User: The target is the bacterial sulfurtransferase TusA, from Pseudomonadota. The site is its N-terminal loop and the neighbouring strands.

Target sequence: MTTSILDISINHHLDTQGLICPEPVMMLHRTVRKADGGDIIEILATDPATTRDIPNFCRHLGHTLVHQETLNDAPTYRYLVKKKSA

Starting antibody Fv: VH: QVQLVESGGGVVRPGRSLRLSCAASGFTVSDYIMNWVRQAPGKGLEWVAYIREKTGKQYYRDSVKGRFTISRDDSKNTLYLQMNSLRTEDTAVYYCARLNIKLDKKKAKLDVNNVWGLGTTVTVSS VL: DIVMTQSPLSLSVTPGEPASISCRSSQSVLDKNRLSALDWYLQKPGHSPQLLIYLGSTRFSGVPDRFSGSGSGTEYTLKISRVEAEDVGVYYCMQIVQHALTFGQGTKLEIK

A model of the two together, with the target as the first chain:
Amino acid sequence: MTTSILDISINHHLDTQGLICPEPVMMLHRTVRKADGGDIIEILATDPATTRDIPNFCRHLGHTLVHQETLNDAPTYRYLVKKKSA
Amino acid sequence: QVQLVESGGGVVRPGRSLRLSCAASGFTVSDYIMNWVRQAPGKGLEWVAYIREKTGKQYYRDSVKGRFTISRDDSKNTLYLQMNSLRTEDTAVYYCARLNIKLDKKKAKLDVNNVWGLGTTVTVSS
Amino acid sequence: DIVMTQSPLSLSVTPGEPASISCRSSQSVLDKNRLSALDWYLQKPGHSPQLLIYLGSTRFSGVPDRFSGSGSGTEYTLKISRVEAEDVGVYYCMQIVQHALTFGQGTKLEIK
């Protein structure tokens, strides 16, 4: 693979598009439980509540919100979350 | 803090050689992809070469392959560009730059790199 | 090599008015994770380039929120909602999806 200057490895992909509170955060909890410490989880979401709920999830549980963006006008949101290390 | 300082530019005739240096401080140069980017007078930015972190694998734009060599000296924390067989079209300001976007494992955040030197001027004229 | 084509190459804007710059790539600049490997830079007169937007739409630290980036795959747009005098300079898009990094031609922004 030609490695670009952009070098991010994503370990888990969680698609919550079309789901509403509390489902996206509940699914994130399950994904984090299965992940190894330090793993990067990508979350796709369409519920605007995730813009509050996912950062709060990270803050309260000690995980890190590495990146957050809005992909389109629909909107679709993308989050990159790093599970805390032990 | 994090800083890049280029040196080694000058005025030379076509066919001659120059070696550019880029002294880095505030970070370890071998931990990052390091770039040379140039800008001819009145023209746009043009990527020249980069060297991979750790392995040191080198990549070049086609117009400089075989003439230019990017390298680093980890003991001096310094990036180099050896420019041989210089041509008038190599006339430019040469910047070294750290342009990575990667996960900073210590801070658990994206390390978005926007570190440029002030540039050093190379003029190739007869 | 991926060719990056900007338009317009020059624009003159009345302070307080919006500006829009487009960047088209000859092939997709999405990386393996579908992240946009597309950056926007401003080079103010007499200065080194400075990063404005990365990953297509994310503002770099300290960049005012009047700057926004959007786009997908091969078409990207930088917008300035209200141009200020300090925004004068040349704007470049750059792809970082593969080596042989490539810049657009640049868009010179001037104040009327």
């Amino acid at each position: 693979m030609t490695t670009s200057i952009l070098d991010i490895s994503i370990n888990h992909h969680l698609d919550t598009q079309g789901l509403i509170c509390p489902e996206p955060v509940m699914m994130l909890h399950r994904t984090v439980r299965k992940a190894d410490g330090g793993d990067i989880i990508e979350i796709l979401a369409t519920d605007p509540a995730t813009t509050r709920d996912i950062p709060n999830f990270c803050r309260h549980l000690g995980h890190t919100l590495v990146h957050q963006e809005t992909l389109n006008d629909a909107p679709t949101y993308r989050y990159l979350v790093k599970k805390k290390s032990a | 803090q994090v800083q890049l300082v280029e040196s080694g530019g000058g005025v030379v005739r076509p066919g001659r050689s120059l070696r550019l240096s880029c002294a880095a401080s505030g970070f370890t140069v071998s931990d990052y992809i390091m770039n040379w980017v140039r800008q001819a007078p009145g023209k746009g930015l043009e990527w020249v070469a980069y060297i991979r972190e750790k392995t040191g694998k080198q990549y070049y734009r086609d117009s400089v392959k075989g003439r230019f060599t990017i390298s680093r000296d980890d003991s001096k924390n310094t990036l180099y560009l050896q420019m041989n067989s210089l041509r008038t079209e190599d006339t430019a300001v040469y910047y070294c730059a750290r342009l990575n976007i990667k996960l900073d494992k210590k801070k658990a955040k994206l390390d978005v790199n926007n570190v440029w030197g002030l540039g050093t001027t190379v003029t190739v004229s007869s | 090599d991926i060719v990056m084509t900007q338009s317009p190459l020059s624009l003159s804007v009345t302070p307080g008015e919006p500006a829009s710059i487009s960047c088209r790539s000859s092939q997709s600049v999405l990386d393996k994770n579908r992240l946009s490997a597309l950056d926007w830079y401003l080079q103010k007169p007499g200065h080194s380039p400075q990063l404005l937007i990365y990953l297509g739409s994310t503002r770099f630290s300290g960049v005012p929120d009047r700057f926004s980036g959007s786009g997908s795959g091969t078409e990207y747009t930088l917008k300035i909602s209200r141009v200020e005098a300090e925004d004068v300079g040349v704007y470049y898009c750059m792809q970082i999806v593969q080596h042989a990094l490539t810049f657009g031609q640049g868009t010179k922004l001037e104040i009327k």

How do they meet?

Advisor: All structures and binding outcomes here are predicted, not measured. Numbering runs sequentially along each chain; binder residues carry VH or VL, and the rest are the target's. VH Ile101, in CDR-H3, pairs backbones with Ile5 and Asp7, while nonpolar side chains from both chains cover Ile5, Leu6 and Ile8.

User: The first mutant has VH Asn35→Leu, VL Asn33→Trp and VL Leu101→Trp. VH Asn35 grazes Ile5, VL Leu101 rests against it, and VL Asn33 hydrogen-bonds to Ile8's backbone and touches Ile10. Is binding predicted to be stronger than at the start?

Advisor: No, predicted binding weakens greatly. No reliable pose emerges, so crowding by the two tryptophans is only a guess.

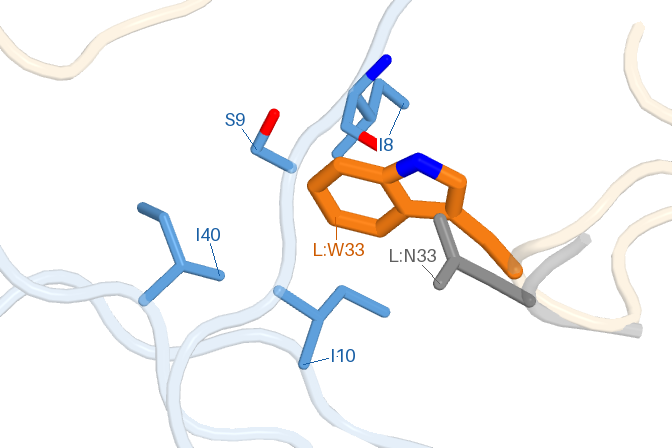
VL Asn33→Trp overlaid on the earlier pose near Ile8 and Ile10, with the old side chain gray, the new orange and target residues blue. Here and below, any dashes link polar atoms that lie close in one sampled model; only those that persist from model to model count as bonds in the text.

User: Next come VH Asn100→Thr, VL Asn33→Asp and VL Ile96→Phe. The old residues respectively graze Ile5, bond to Ile8's backbone, and cover Ile5 and Leu6. Do these swaps compromise binding?

Advisor: Yes, modelled binding suffers. VH Thr100 meets Ile5 and VL Phe96 retains the old contacts, but VL Asp33 trades the Ile8 bond for a backbone bond to Arg78. VH Ile101 also loses its pairing with Ile5. Aspartate lacks asparagine's side-chain hydrogen-bond donor, which may loosen the target's loop.

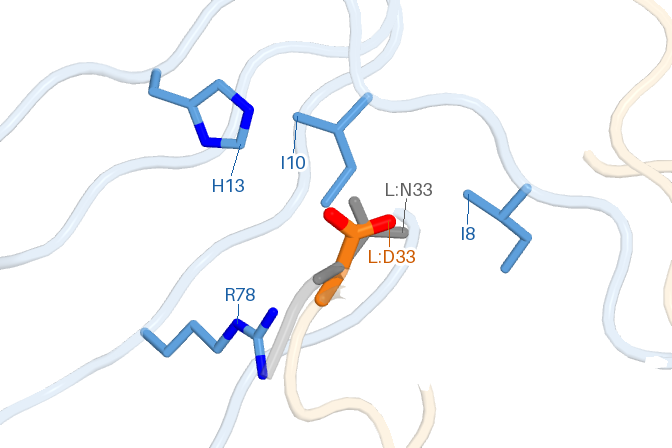
VL Asn33→Asp, with Ile8, Ile10 and Arg78.

User: VH Lys105 brushes Lys82, and VL Leu35 lies against Arg78. Do VH Lys105→Tyr and VL Leu35→Glu reduce affinity?

Advisor: Yes, predicted affinity falls sharply. There is no dependable pose to explain it, though glutamate may be costly to bury on a largely nonpolar surface.

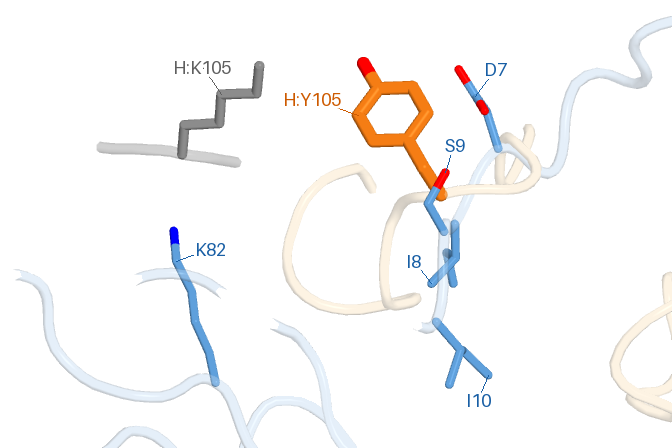
VH Lys105→Tyr overlaid on the earlier pose, with Ser9, Ile10 and Lys82.

User: VH Asn35 skims Ile5, while VL Arg34 and VL Leu35 contact Arg78, bringing two arginines close. Do VH Asn35→Glu, VL Arg34→Leu and VL Leu35→Ile weaken or strengthen binding?

Advisor: They weaken it, by prediction. VL Leu34 keeps a backbone bond to Arg78 without the repulsion, and VL Ile35 shifts to Leu6 and Leu80. However, VH Glu35 finds no lasting contact, and VH Ile101 unpairs from Ile5 and Asp7, which may outweigh the charge relief.

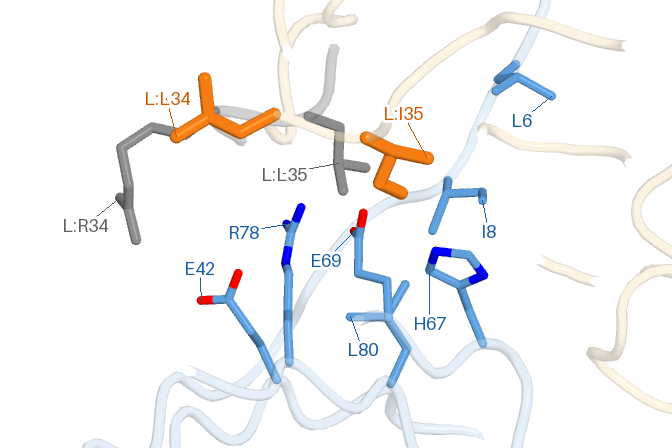
VL Leu35→Ile and VL Arg34→Leu, with Leu6, Arg78 and Leu80.

User: VH Glu53 sits near the like-charged Asp7, VH Lys105 brushes Lys82, and VL Ser57 grazes Glu69. What happens with VH Glu53→Gly, VH Lys105→Ala and VL Ser57→Asp?

Advisor: Computed binding goes down. VH Gly53 leaves Asp7 and the backbone of VH Ala105 bonds to Lys82, but VL Asp57 lands near Glu69. That new repulsion may offset the contacts gained.

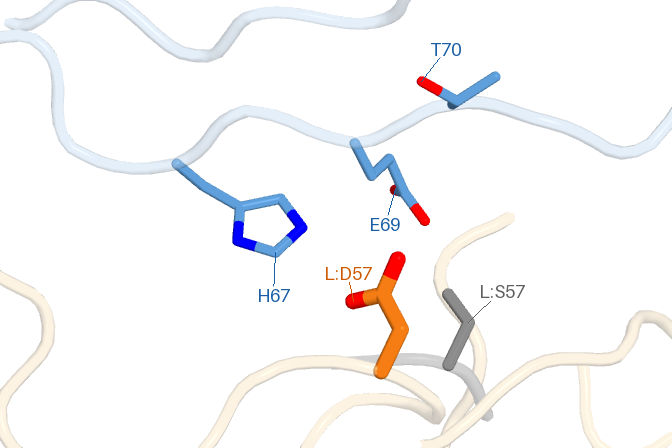
VL Ser57→Asp, with His67, Glu69 and Thr70.

User: Take VH Lys105→Arg and VL Leu35→Phe, at the residues touching Lys82 and Arg78 respectively. Should I expect binding to stay intact, or change?

Advisor: Expect a large change for the better; this mutant becomes the running best. VL Phe35, in CDR-L1, spreads across Ile8, Ile10, Glu69, Arg78 and Leu80. VH Arg105 hydrogen-bonds to Asn11 and Gly38's backbone, and through its own backbone to Lys82. The broad ring and the guanidinium group both seem to tie the target's loop to its strands, so neither gets sole credit.

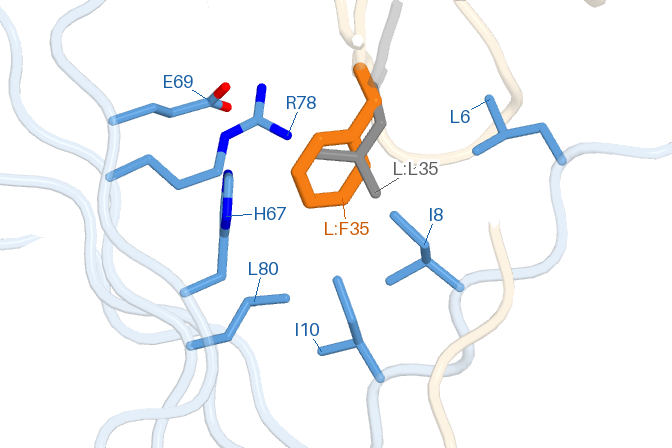
VL Leu35→Phe, with Ile8, Ile10, Glu69, Arg78 and Leu80.

User: Now VH Leu103 pairs with Asp7 and touches Ile8 and Ile40, VH Leu110 touches Ile8 and His67, and VL Phe35 covers that patch. Do VH Leu103→Ile, VH Leu110→Phe and VL Phe35→Ile bring stronger binding than the running best?

Advisor: No, predicted binding is far weaker, with no trustworthy pose. All three positions border Ile8, so reshaping them together may spoil the fit around it.

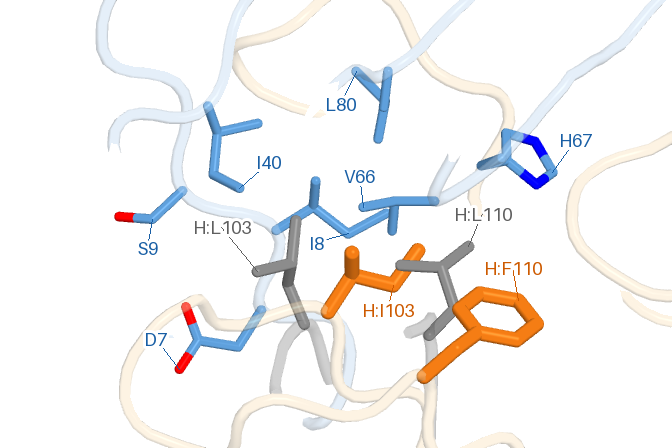
VH Leu103→Ile and VH Leu110→Phe overlaid on the earlier pose, with Ile8, Ile40 and His67.

User: VH Asn100 rests on Ile5, VL His99 bonds to Thr2, and VL Ala100 has no stable contact. Do VH Asn100→Gly, VL His99→Val and VL Ala100→Pro compromise binding?

Advisor: No, they are a predicted improvement, and all three join the running best. VL Val99 lies against Thr3 and bonds to it through its backbone, VH Gly100 only grazes Ile5, and VL Pro100 stays off the target. VH Tyr50 and VH Tyr59 also engage Thr3. Glycine and proline alter backbone preferences, possibly helping the CDRs settle around the target's N-terminus.

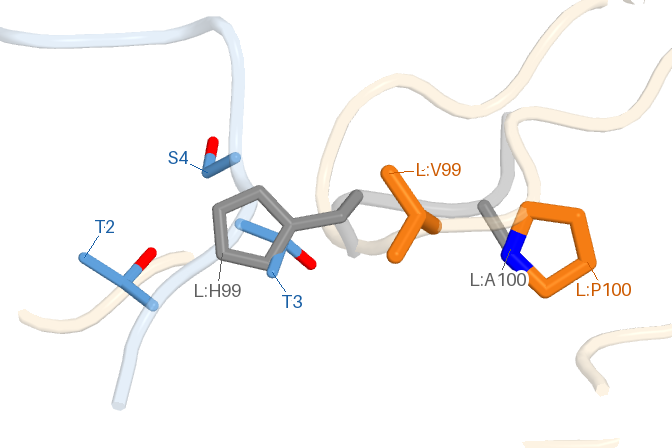
VL His99→Val and VL Ala100→Pro, with Thr2, Thr3 and Ser4.

User: VH Ile101 leans on Leu6, and VH Arg105 bonds to Asn11, Gly38 and Lys82. Do VH Ile101→Lys and VH Arg105→Glu reduce affinity?

Advisor: Yes, they reduce modelled affinity. VH Lys101 keeps the backbone pairing but loses Leu6. VH Glu105 gives up Asn11 and Gly38 and approaches the acidic Asp39. Lost packing and repulsion could both contribute.

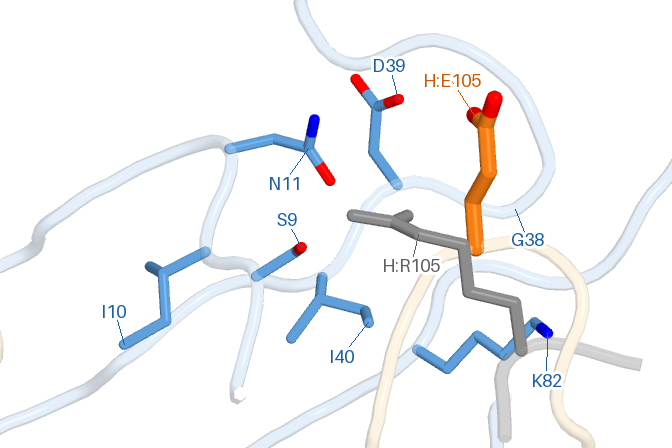
VH Arg105→Glu, with Asn11, Gly38, Asp39 and Lys82.

User: VH Arg105 has those same bonds, VH Lys109 skims Val66, and VH Asn114 lacks a regular contact. Do VH Arg105→Lys, VH Lys109→Arg and VH Asn114→Asp weaken or strengthen binding?

Advisor: Neither; predicted binding is about steady, and the running best stands. VH Lys105 bonds to Asn11 and Lys82 and touches Ile40, while the other positions engage no more than before. Lysine appears an adequate substitute here.

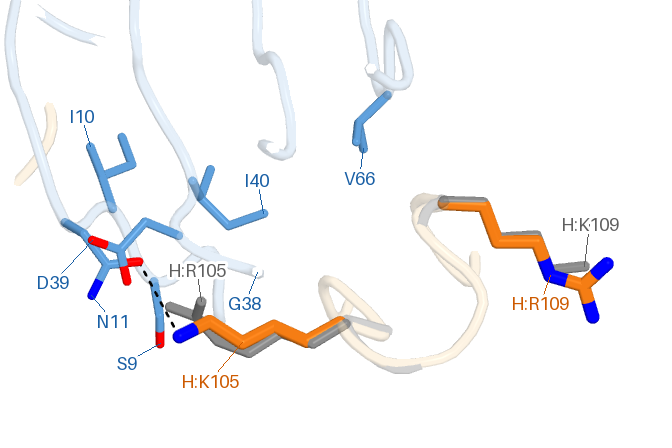
VH Arg105→Lys and VH Lys109→Arg, with Asn11, Ile40 and Val66.

User: VL Leu55 contacts Leu6, Ile8 and His67, and VH Arg105 reaches Asn11 and Gly38. What happens with VH Arg105→Tyr and VL Leu55→His?

Advisor: Computed binding drops steeply, and no convincing pose forms. Tyrosine may be unable to reproduce arginine's bonds, and histidine may be too polar for that patch.

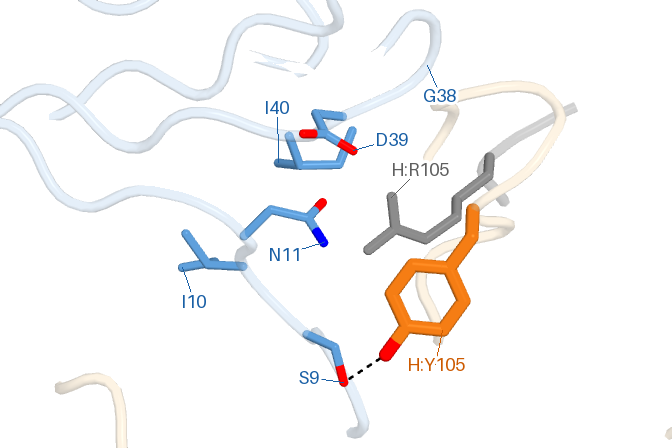
VH Arg105→Tyr, with Asn11, Gly38 and Asp39.

User: VH Leu103 nestles among Ile8, Ile40 and Val66, VL Asp31 touches Leu6, and VL Asn33 bonds to Ile8. Should I expect VH Leu103→Ser, VL Asp31→Met and VL Asn33→Met to leave binding intact?

Advisor: Expect a change, much for the worse. VH Ser103 bonds to Ser9's backbone but loses Ile40 and Val66. VL Met31 adds Ser4, VL Met33 drops the Ile8 bond, and VH Arg105 loses its former bonds. Serine is probably too small and polar, and methionine cannot replace asparagine's donor.

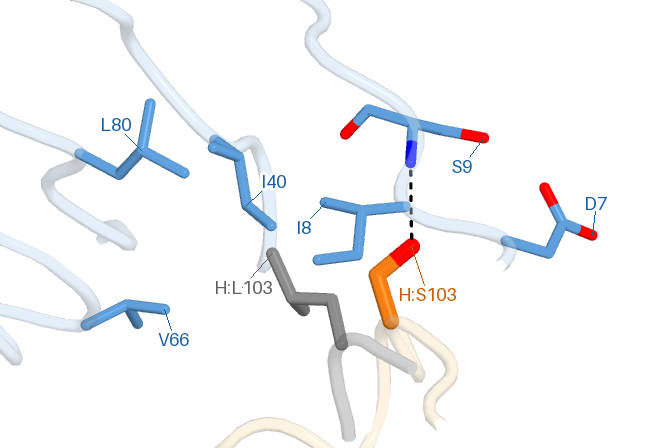
VH Leu103→Ser, with Ile8, Ser9, Ile40 and Val66.

User: VH Ala108 fits against Thr64 and Lys82, VH Lys109 skims Val66, and VL Phe35 spans loop and strands. Do VH Ala108→Ser, VH Lys109→Thr and VL Phe35→Leu bring stronger binding?

Advisor: No, predicted binding weakens. VH Ser108 only brushes the target, and VH Thr109 has no lasting contact. VL Leu35 keeps Ile8 and Arg78 but misses Ile10, Glu69 and Leu80. Thinner packing is the likely cause.

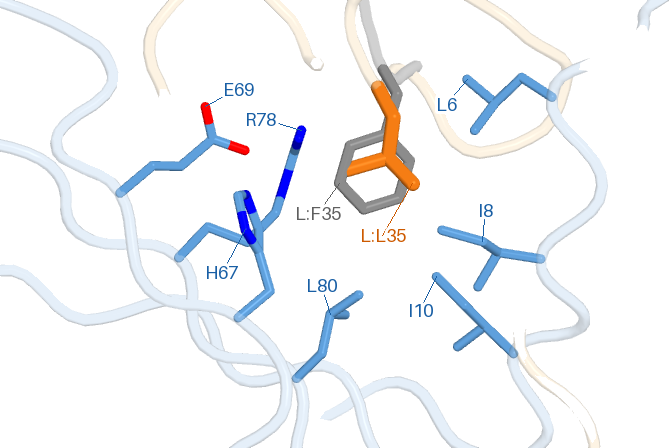
VL Phe35→Leu, with Ile8, Ile10, Arg78 and Leu80.

User: Starting from those same contacts, do VH Ala108→Thr and VL Phe35→Leu compromise binding?

Advisor: Yes, they are predicted to. VH Thr108 merely grazes Thr64 and Val66, VL Leu35 again covers less, and VH Arg105 loses Asn11 and Gly38. A new salt bridge from VH Arg52 to Asp7 apparently cannot compensate.

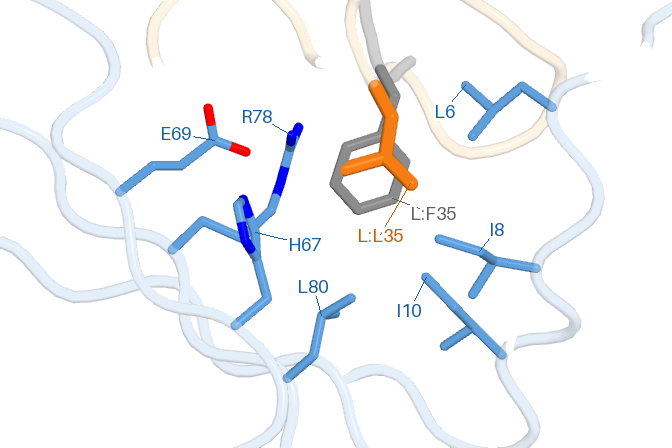
VL Phe35→Leu, with Ile8, Glu69 and Arg78.

User: VH Lys57→Glu, VH Gln58→Lys and VH Asn113→Gly replace residues with no consistent target contact. Do they reduce affinity?

Advisor: No, expected affinity stays about the same, and the swaps are not kept. The new residues also stay clear of the target, which probably explains it.

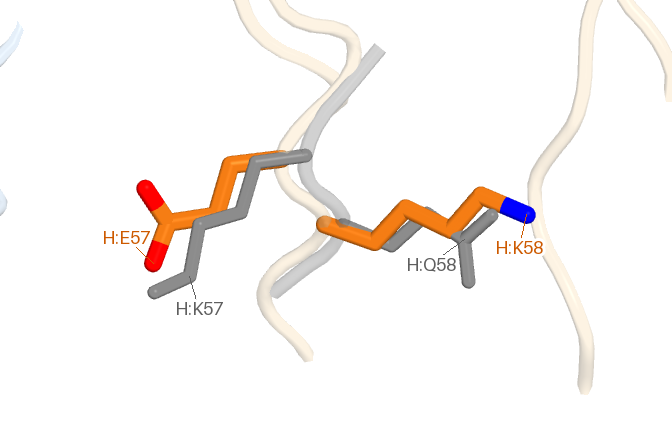
VH Lys57→Glu and VH Gln58→Lys, with no target residue close enough to draw.

User: VH Arg105 bonds to Asn11, Gly38 and Lys82, and VL Phe35 reaches from Ile10 to Leu80. Do the reversions VH Arg105→Lys and VL Phe35→Leu weaken or strengthen binding?

Advisor: They weaken modelled binding. VH Lys105 retains only its backbone bond to Lys82, and VL Leu35 only Ile8 and Arg78. Since lysine was tolerated alongside the phenylalanine, losing the ring is the likelier cause, though no mutant isolates it.

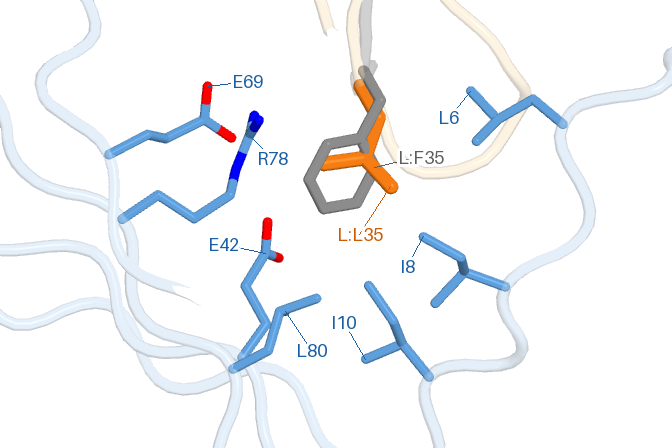
VL Phe35→Leu, with Ile8, Ile10, Glu42 and Arg78.

User: VH Lys57 is off the target, VL Thr58 rests on His67, and VL Val97 grazes Thr3 and Ser4. What happens with VH Lys57→Glu, VL Thr58→Ser and VL Val97→Leu?

Advisor: Predicted binding stays roughly put, leaving the running best unchanged. VH Glu57 brushes Met1, VL Ser58 eases off His67, and VL Leu97 pairs backbones with Ser4. The gains and losses may cancel.

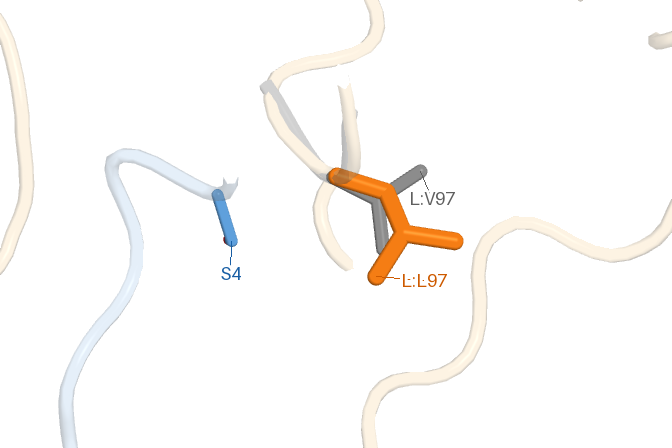
VL Val97→Leu, with Ser4.

User: Which design is best overall?

Advisor: The one carrying VH Asn100→Gly, VH Lys105→Arg, VL Leu35→Phe, VL His99→Val and VL Ala100→Pro. It is predicted to bind far better than the start, with a confidently modelled interface.

Final design: VH: QVQLVESGGGVVRPGRSLRLSCAASGFTVSDYIMNWVRQAPGKGLEWVAYIREKTGKQYYRDSVKGRFTISRDDSKNTLYLQMNSLRTEDTAVYYCARLGIKLDRKKAKLDVNNVWGLGTTVTVSS VL: DIVMTQSPLSLSVTPGEPASISCRSSQSVLDKNRFSALDWYLQKPGHSPQLLIYLGSTRFSGVPDRFSGSGSGTEYTLKISRVEAEDVGVYYCMQIVQVPLTFGQGTKLEIK

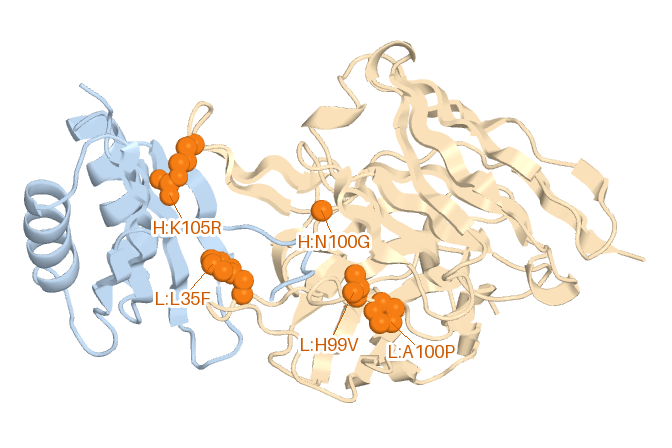
The whole final complex, with the target pale blue, the binder pale orange and side chains that differ from the start as orange spheres.

User: What does this target want from a binder?

Advisor: The predictions favor holding its N-terminal loop by the backbone while covering its nonpolar side chains, although grouped swaps make each preference an inference. VH Ile101 and VH Leu103 do both jobs, VL Asn33 donates a bond to Ile8, VL Leu55 covers Leu6 and Ile8, and VL Val99 engages Thr3. The predictions also favor an aromatic ring at VL 35 bridging loop and strands, a long positive side chain at VH 105, and a small alanine at VH 108.

They disfavor smaller or acidic residues at VL 35, tyrosine or glutamate at VH 105, replacing VL Asn33, polar groups at the nonpolar contacts, and new acids facing Asp39 or Glu69.